Mutating a nanobody against the sulfur reduction protein DsrE

The target was DsrE from a Thermoproteota archaeon: MKRLVVYLAAPPYTSQLAEIALDICEKALDKGYDVCLFLYMDGVHLPKRGQRPLCLPNAERRLSTLIARGLRVFSCARCAGARGYGSSGYVHGVEVSSIYKLPELLKSGAKLIALGE

The starting nanobody was: QVQLVESGGGSVQAGGSLRLSCVASGDTDSIWNVGWFRQAPGKEREGVAALFKKDGATYYADSVKGRFTVSLDNAKNTVYLQMNSLKPEDTALYYCAAIVRVGRSPYYSIYERYWGQGTQVTVSA

In silico complex, binder last:
């Protein structure tokens, strides 16, 4: 099984980048990839519990659906901590980990797609 | 395309120091992240240290924290690993590694991992 790592450093609801990241993750899951989503900087807002977007698709609900389909989600511990998140502030299935996890995920020859540099 | 050439490996007694160098050439502006991995006999390759070029952030494995320092000389496109207080368990083949942009669109960039050929570090008791 090939691995695809998707890196997101942009928040939901500000631009299309978070939605594009989830679109890529969904398509890769449909194609049978081992899909990992790594959240950095403001991307760490994506798995926040209790999101109530009135006129926009609910990013929390969409992410939870993809996790249930096998998406592995990592949130940068330093970025999350700086923004007041611990693992209890997130939907189920999100691992809070060091940015060091990102190079580790790639040591097997996986490819990386990065949004929000 | 990026090429990575390591140097500075060798033999040293426990408690000693070594400095590894990794010279990057080619499309070095496309390097996003650079760092060091190591592989001891019979073990899997493990990350040692990493440096992110955008903000200069550095990260270290717990087993080397406080003893190893990764740094970058942008003018020479050279990344260094300063290894102090070396222990026999640091004996390994050390690899320079980079994450390099190979594609770009208005919405995202595509990155791949590049490896050097490795340099041996041997620490005797």
């Amino acid at each position: 099984m090939k691995r695809l790592v998707v890196y997101l450093a942009a928040p939901p609801y500000t631009s299309q980048l978070a939605e594009i990241a989830l679109d890529i993750c969904e398509k890769a899951l449909d194609k049978g990839y081992d899909v990992c989503l790594f959240l950095y900087m403001d991307g760490v807002h994506l798995p926040k519990r209790g999101q109530r977007p009135l006129c926009l698709p609910n990013a929390e609900r969409r992410l939870s659906t993809l996790i249930a389909r096998g998406l592995r989600v990592f949130s940068c511990a330093r970025c999350a901590g700086a923004r007041g998140y611990g693992s209890s502030g997130y939907v189920h299935g999100v691992e809070v980990s060091s940015i060091y996890k990102l190079p580790e995920l790639l040591k097997s020859g996986a490819k990386l797609i990065a949004l929000g540099e | 395309q990026v090429q990575l050439v390591e140097s500075g490996g060798g033999s040293v007694q426990a408690g000693g120091s070594l400095r590894l160098s990794c010279v990057a050439s080619g499309d070095t502006d496309s390097i996003w992240n650079v760092g060091w991995f190591r592989q001891a006999p019979g073990k899997e390759r493990e990350g040692v240290a990493a440096l992110f070029k955008k903000d200069g952030a550095t990260y270290y494995a717990d087993s080397v924290k406080g003893r190893f320092t990764v740094s970058l000389d942008n003018a020479k496109n050279t990344v260094y690993l300063q290894m102090n207080s070396l222990k026999p368990e640091d004996t390994a083949l050390y690899y320079c590694a980079a994450i390099v942009r190979v594609g770009r669109s208005p919405y995202y960039s595509i990155y791949e991992r590049y490896w050097g050929q490795g340099t041996q570090v041997t620490v005797s008791a």

The site combined a target strand, K111 to L115, with helical surfaces around I20 and from I99 to K107. The binder's CDR3 paired backbone to backbone with the strand, while CDR1, CDR2 and framework residues gathered around the latter helix. Numbering is sequential along each chain, not an antibody scheme. All structures and binding effects here were predicted by computer, not measured.

Step 1 was R113->Y in CDR3, where the arginine lay against target P103 and hydrogen-bonded to its backbone. Predicted binding was essentially unchanged, so the starting design stayed. The tyrosine rested on target L106 and K107 instead, perhaps trading a polar contact for packing of similar value.

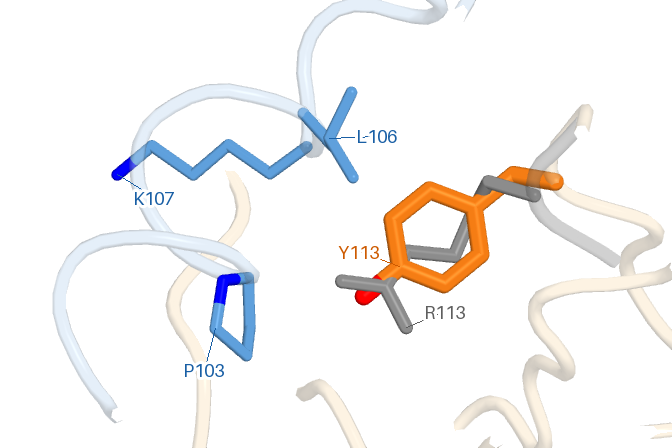
R113->Y near target P103, L106 and K107, with the old side chain gray, the new one orange and target residues blue. The close-ups each come from a single predicted structure, whose polar contacts are dashed; some don't hold up in repeat predictions, and the text doesn't count them.

Step 2 tried D55->L + Y108->V. In CDR2, D55 only grazed target Y40, whereas Y108 in CDR3 covered target I24, I113 and L115. The pair ranked far worse, and no reliable bound structure emerged. Valine was probably too short to span that hydrophobic patch, although the aspartate's loss may also have mattered.

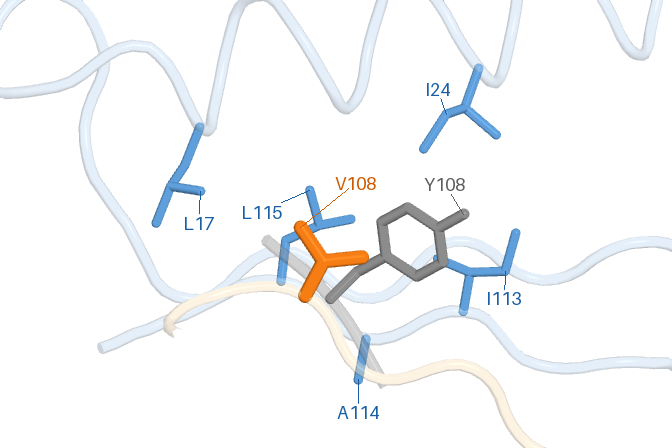
Y108->V beside target I24, I113 and L115.

In step 3, Y111->S + R113->K changed two CDR3 residues. Y111 paired with the backbone of target L112, touched L112 and A114, and hydrogen-bonded to E117, while R113 met target P103. Predicted binding was greatly reduced, with no dependable placement of the binder. Removing the ring may have left the strand pairing poorly supported, but the lysine's share is unknown.

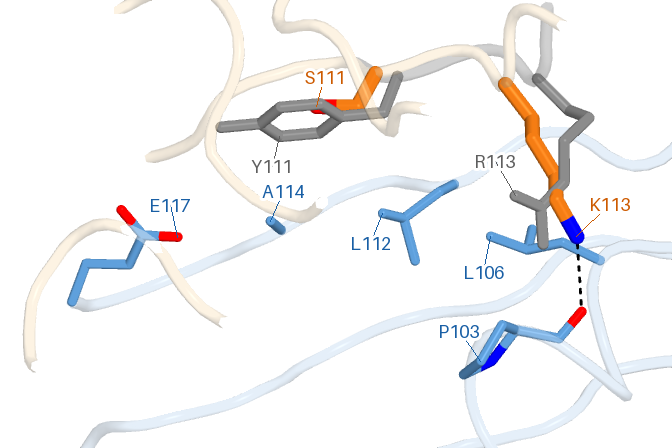
Y111->S + R113->K with target P103, L112, A114 and E117.

Step 4 was F52->M + S109->Y. The CDR2 phenylalanine leaned on target I99, and the CDR3 serine hydrogen-bonded to target E117 and, through its backbone, to A114. This was predicted to weaken binding severely, and the complex was too uncertain to read. A bulky ring might have crowded the paired strands, or methionine might have replaced the flat phenylalanine poorly.

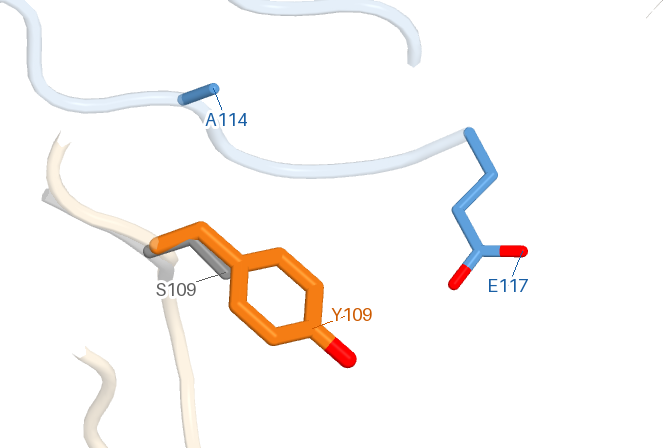
S109->Y next to target A114 and E117.

Step 5, F52->N + E112->R, altered the same contact with target I99 along with a CDR3 salt bridge to target K111. It ranked far worse and gave no trustworthy structure. Either change could have been responsible, since one put a polar amide by a hydrophobic residue and the other set a positive charge against a lysine.

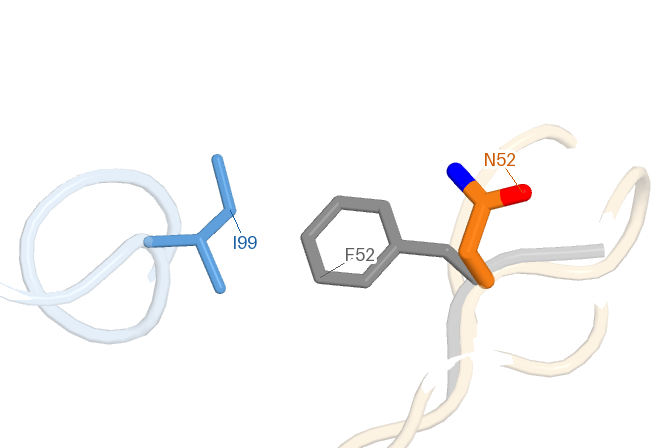
F52->N near target I99, with the variant laid onto the earlier design's pose.

Step 6 combined Y59->I + Y107->L. In CDR2, Y59 touched target R78, I99 and Y100, and in CDR3, Y107 touched target I20. Predicted binding was reduced. Leucine still reached I20, but isoleucine kept only Y100. Binder Y108 also lost target I24, and binder V48 lost a backbone hydrogen bond to target Y100. The smaller side chains apparently covered less surface than the rings had.

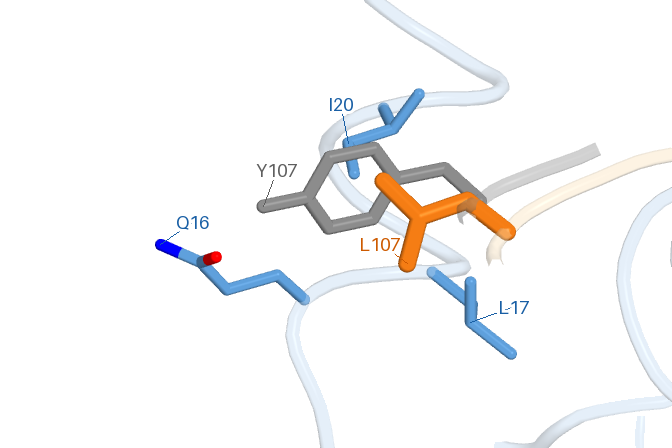
Y107->L beside target Q16, L17 and I20.

With F52->I + S109->I, step 7 again changed the residues facing target I99 and target A114 and E117. The combination was expected to reduce affinity sharply, and no convincing binding mode was found. Isoleucine branches close to the backbone and has no hydroxyl, so it may have fitted badly at either position.

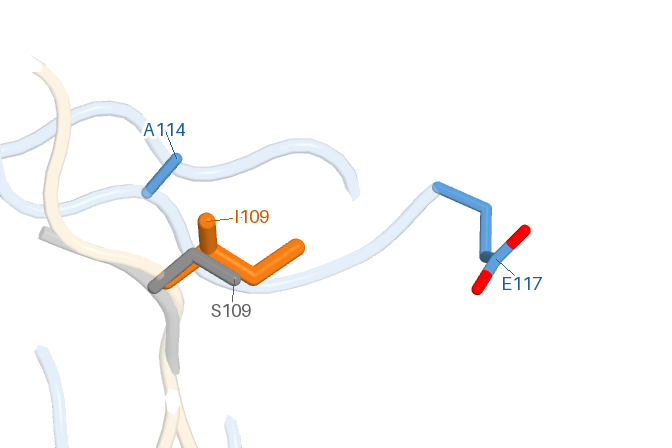
S109->I with target A114 and E117.

Step 8 made Y59->L alone, replacing the ring that spanned target R78, I99 and Y100. The design ranked far worse. Its contacts could not be assigned reliably, but this single mutation suggested that hydrophobicity was not enough here, and that tyrosine's broad face or hydroxyl mattered.

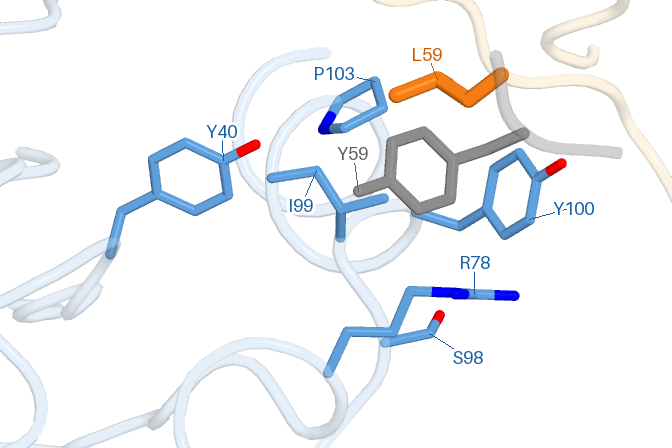
Y59->L among target R78, I99 and Y100.

Step 9 was Y107->K + S109->I, affecting the CDR3 contact with target I20 and the serine bonded to target A114 and E117. Predicted binding was much reduced, and the binder had no well-defined position. A charge beside I20 was plausibly costly, though the isoleucine, shared with step 7, was an equal suspect.

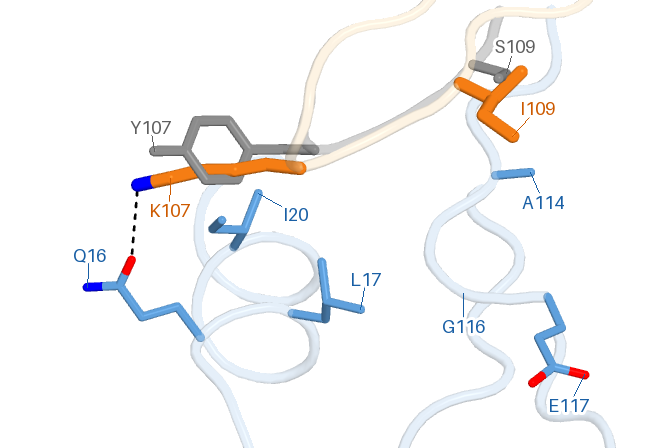
Y107->K + S109->I near target L17, I20, A114 and E117.

Step 10 tested E112->L, at the glutamate that lay along target K111 and formed a salt bridge with it. This alone was predicted to weaken binding greatly, leaving no credible complex. Together with step 5, it suggested that the target lysine needed an opposite charge, which leucine could not supply.

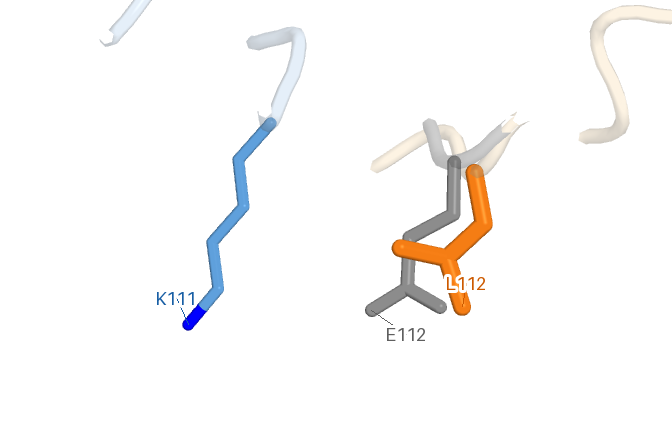
E112->L opposite target K111.

In step 11, R113->W replaced the arginine at target P103 with a large aromatic. It ranked about the same and was not kept. The binder shifted, and tryptophan hydrogen-bonded to the backbone of target G109 and A110. Binder D55 gained a hydrogen bond to target Y40 and a salt bridge to R78, but framework R45 and W115 let go of target K107. Gains and losses seemingly cancelled.

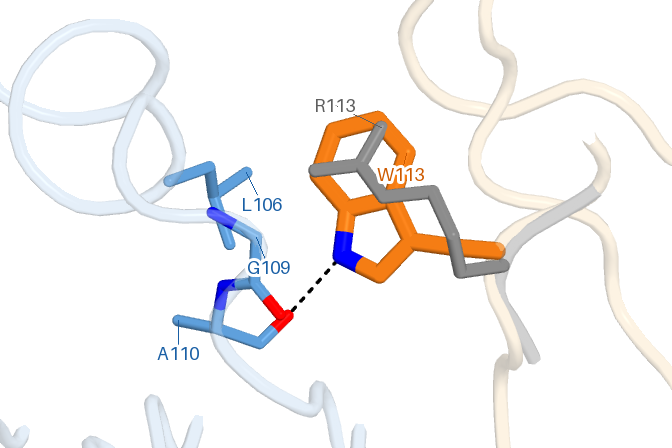
R113->W near target L106, G109 and A110, with the old binder laid onto the new pose.

Step 12 tried Y107->F + S109->N, at the tyrosine on target I20 and the serine bonded to target A114 and E117. Predicted binding was improved, making this the best design so far. Phenylalanine touched target L17 as well as I20, while asparagine kept the backbone pairing with A114 but lacked the E117 bond in this model. A fully nonpolar ring probably suited those aliphatic residues, although neither mutation was tested alone.

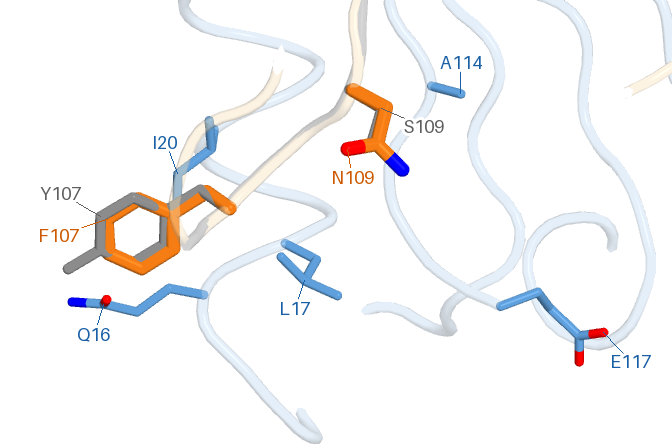
Y107->F + S109->N with target L17, I20, A114 and E117.

On that new background, step 13 made K54->M + I110->P. The CDR2 lysine only brushed target E117, and the CDR3 isoleucine had little contact with target L112 and I113. The variant ranked far worse, without a reliable structure. Such faint contacts explain little, but proline restricts the backbone and may have distorted the segment between the strand-pairing binder residues N109 and Y111.

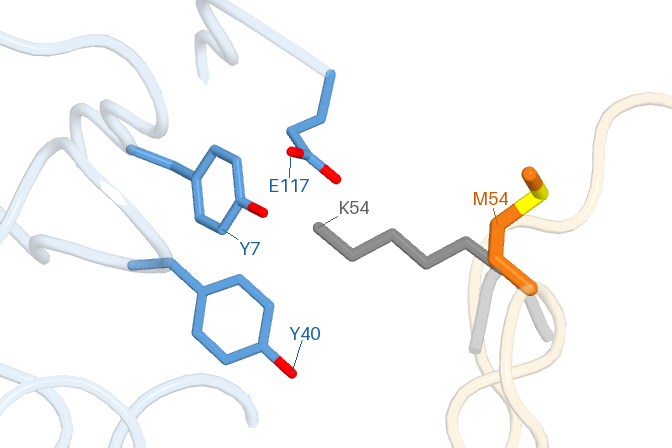
K54->M near target Y7, Y40 and E117, with the variant laid onto the earlier design's pose.

Step 14 was N33->F in CDR1, where asparagine scarcely reached target P103. The mutation was expected to enhance affinity and was carried forward. The ring settled against P103, and nearby contacts rearranged: binder F52 gained target Y40, while framework F37 and R45 lost target K107. Filling a loosely occupied hydrophobic spot was the likely benefit.

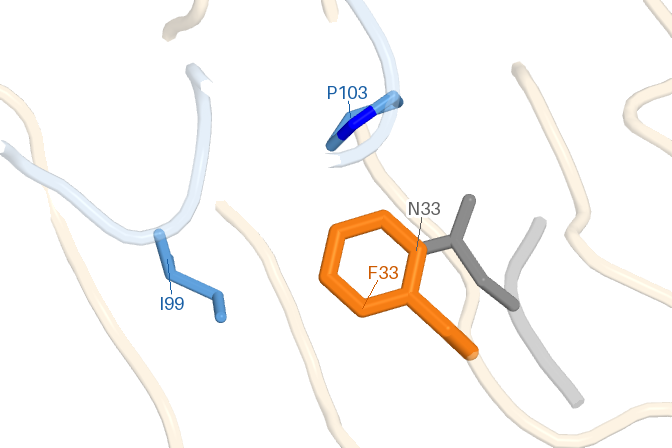
N33->F beside target I99 and P103.

Step 15 made I110->K, at an isoleucine that by then rested against target K111. It ranked worse than the best design so far. The new lysine only skimmed target L112 and I113, and binder E112 lost its packing against K111. Repulsion between the lysines may have disturbed that corner of the interface.

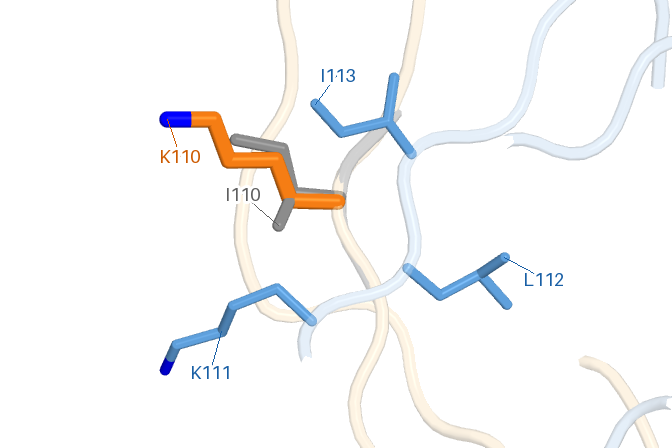
I110->K with target K111, L112 and I113.

Step 16 paired A57->G + R113->M. The CDR2 alanine made marginal contact with target R78, and the arginine now touched target P103 and L106 and hydrogen-bonded to their backbones. The pair was predicted to strengthen binding greatly, and both mutations were kept. Glycine made no consistent contact, while methionine lay across target P103, L106 and K107. Binder F37 and R45 regained K107, and F33 reached target I99. A flexible, uncharged chain may have fitted this helix better than arginine or the rings tried on the starting design, but glycine could have contributed too.

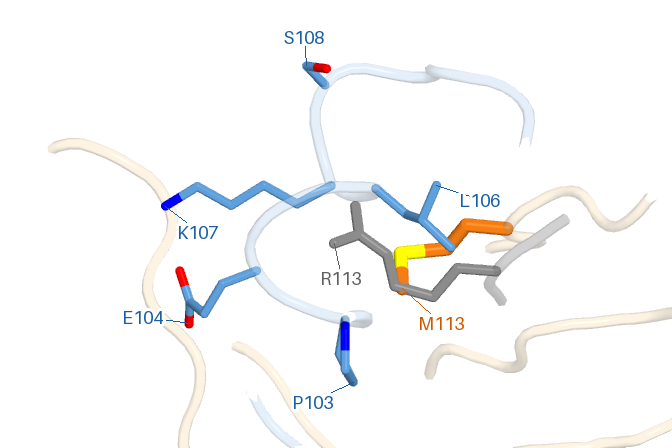
R113->M against target P103, L106 and K107.

Step 17, G57->H, put a side chain where the glycine had no lasting target contact. Predicted binding was about unchanged, so glycine stayed. Histidine touched and hydrogen-bonded to target R78, and binder F33 gained target L102. The contacts do not explain why this brought no benefit.

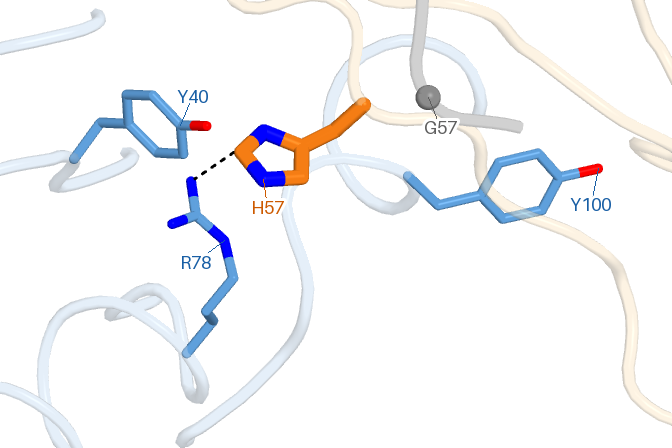
G57->H near target Y40, R78 and Y100.

Step 18 was Y108->I + Y111->I. The first tyrosine covered target I24, I113 and L115, and the second engaged target L112, A114 and E117. The result ranked far worse. Binder I108 retained only L115, while I111 kept the strand contacts but lost E117. Binder W32 also lost target L112, F107 lost target I20, and N109 lost a hydrogen bond it had formed with target E117. New bonds to target R78 and G116 did not compensate, suggesting that backbone pairing needed the reach of one or both tyrosines.

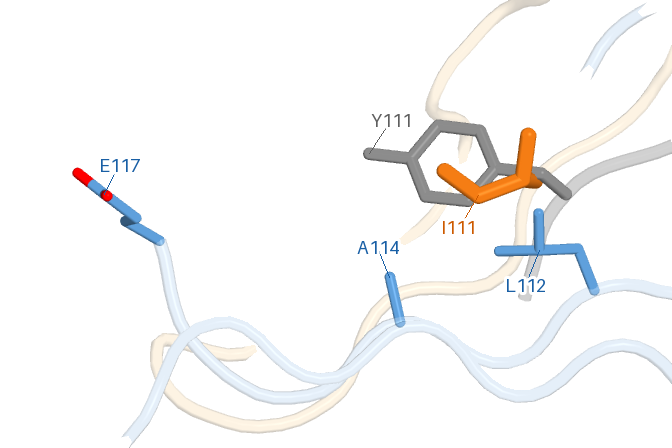
Y111->I beside target L112, A114 and E117.

The best design overall came from step 16. It carried N33->F + A57->G + Y107->F + S109->N + R113->M and ranked far better than the start, with a confidently predicted interface.

Its sequence was: QVQLVESGGGSVQAGGSLRLSCVASGDTDSIWFVGWFRQAPGKEREGVAALFKKDGGTYYADSVKGRFTVSLDNAKNTVYLQMNSLKPEDTALYYCAAIVRVGRSPFYNIYEMYWGQGTQVTVSA

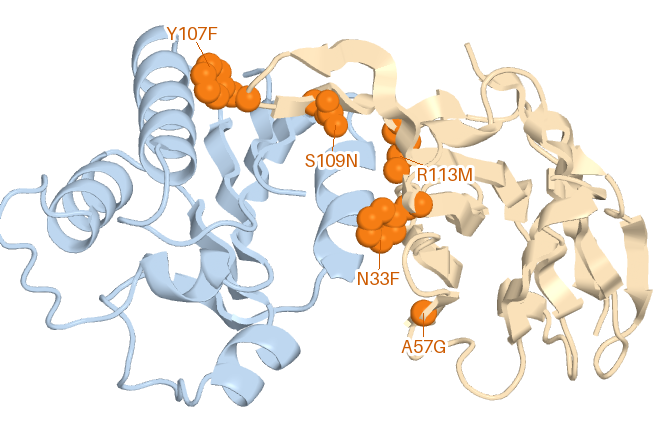
The whole final complex, with the target pale blue, the binder pale orange and side chains that differ from the start as orange spheres.

Against this target, the predictions favored a CDR3 that paired with the target strand through binder positions 109 and 111 and flanked it with aromatics: F107 on target L17 and I20, Y108 on target I24, I113 and L115, and Y111 reaching target E117. They favored a small polar residue at binder 109 and glutamate at 112, facing target K111. Along the target helix from I99 to K107, the preferred binder residues were aromatic F33, F52 and Y59, plus flexible, nonpolar M113, supported by framework F37, R45 and W115.

The clearest things to avoid, judged by single mutations, were leucine in place of binder Y59 or E112, and lysine at 110. Paired mutations also argued, less directly, against proline at 110, bulky hydrophobic residues at 109, and removing the rings at 52, 107, 108 or 111.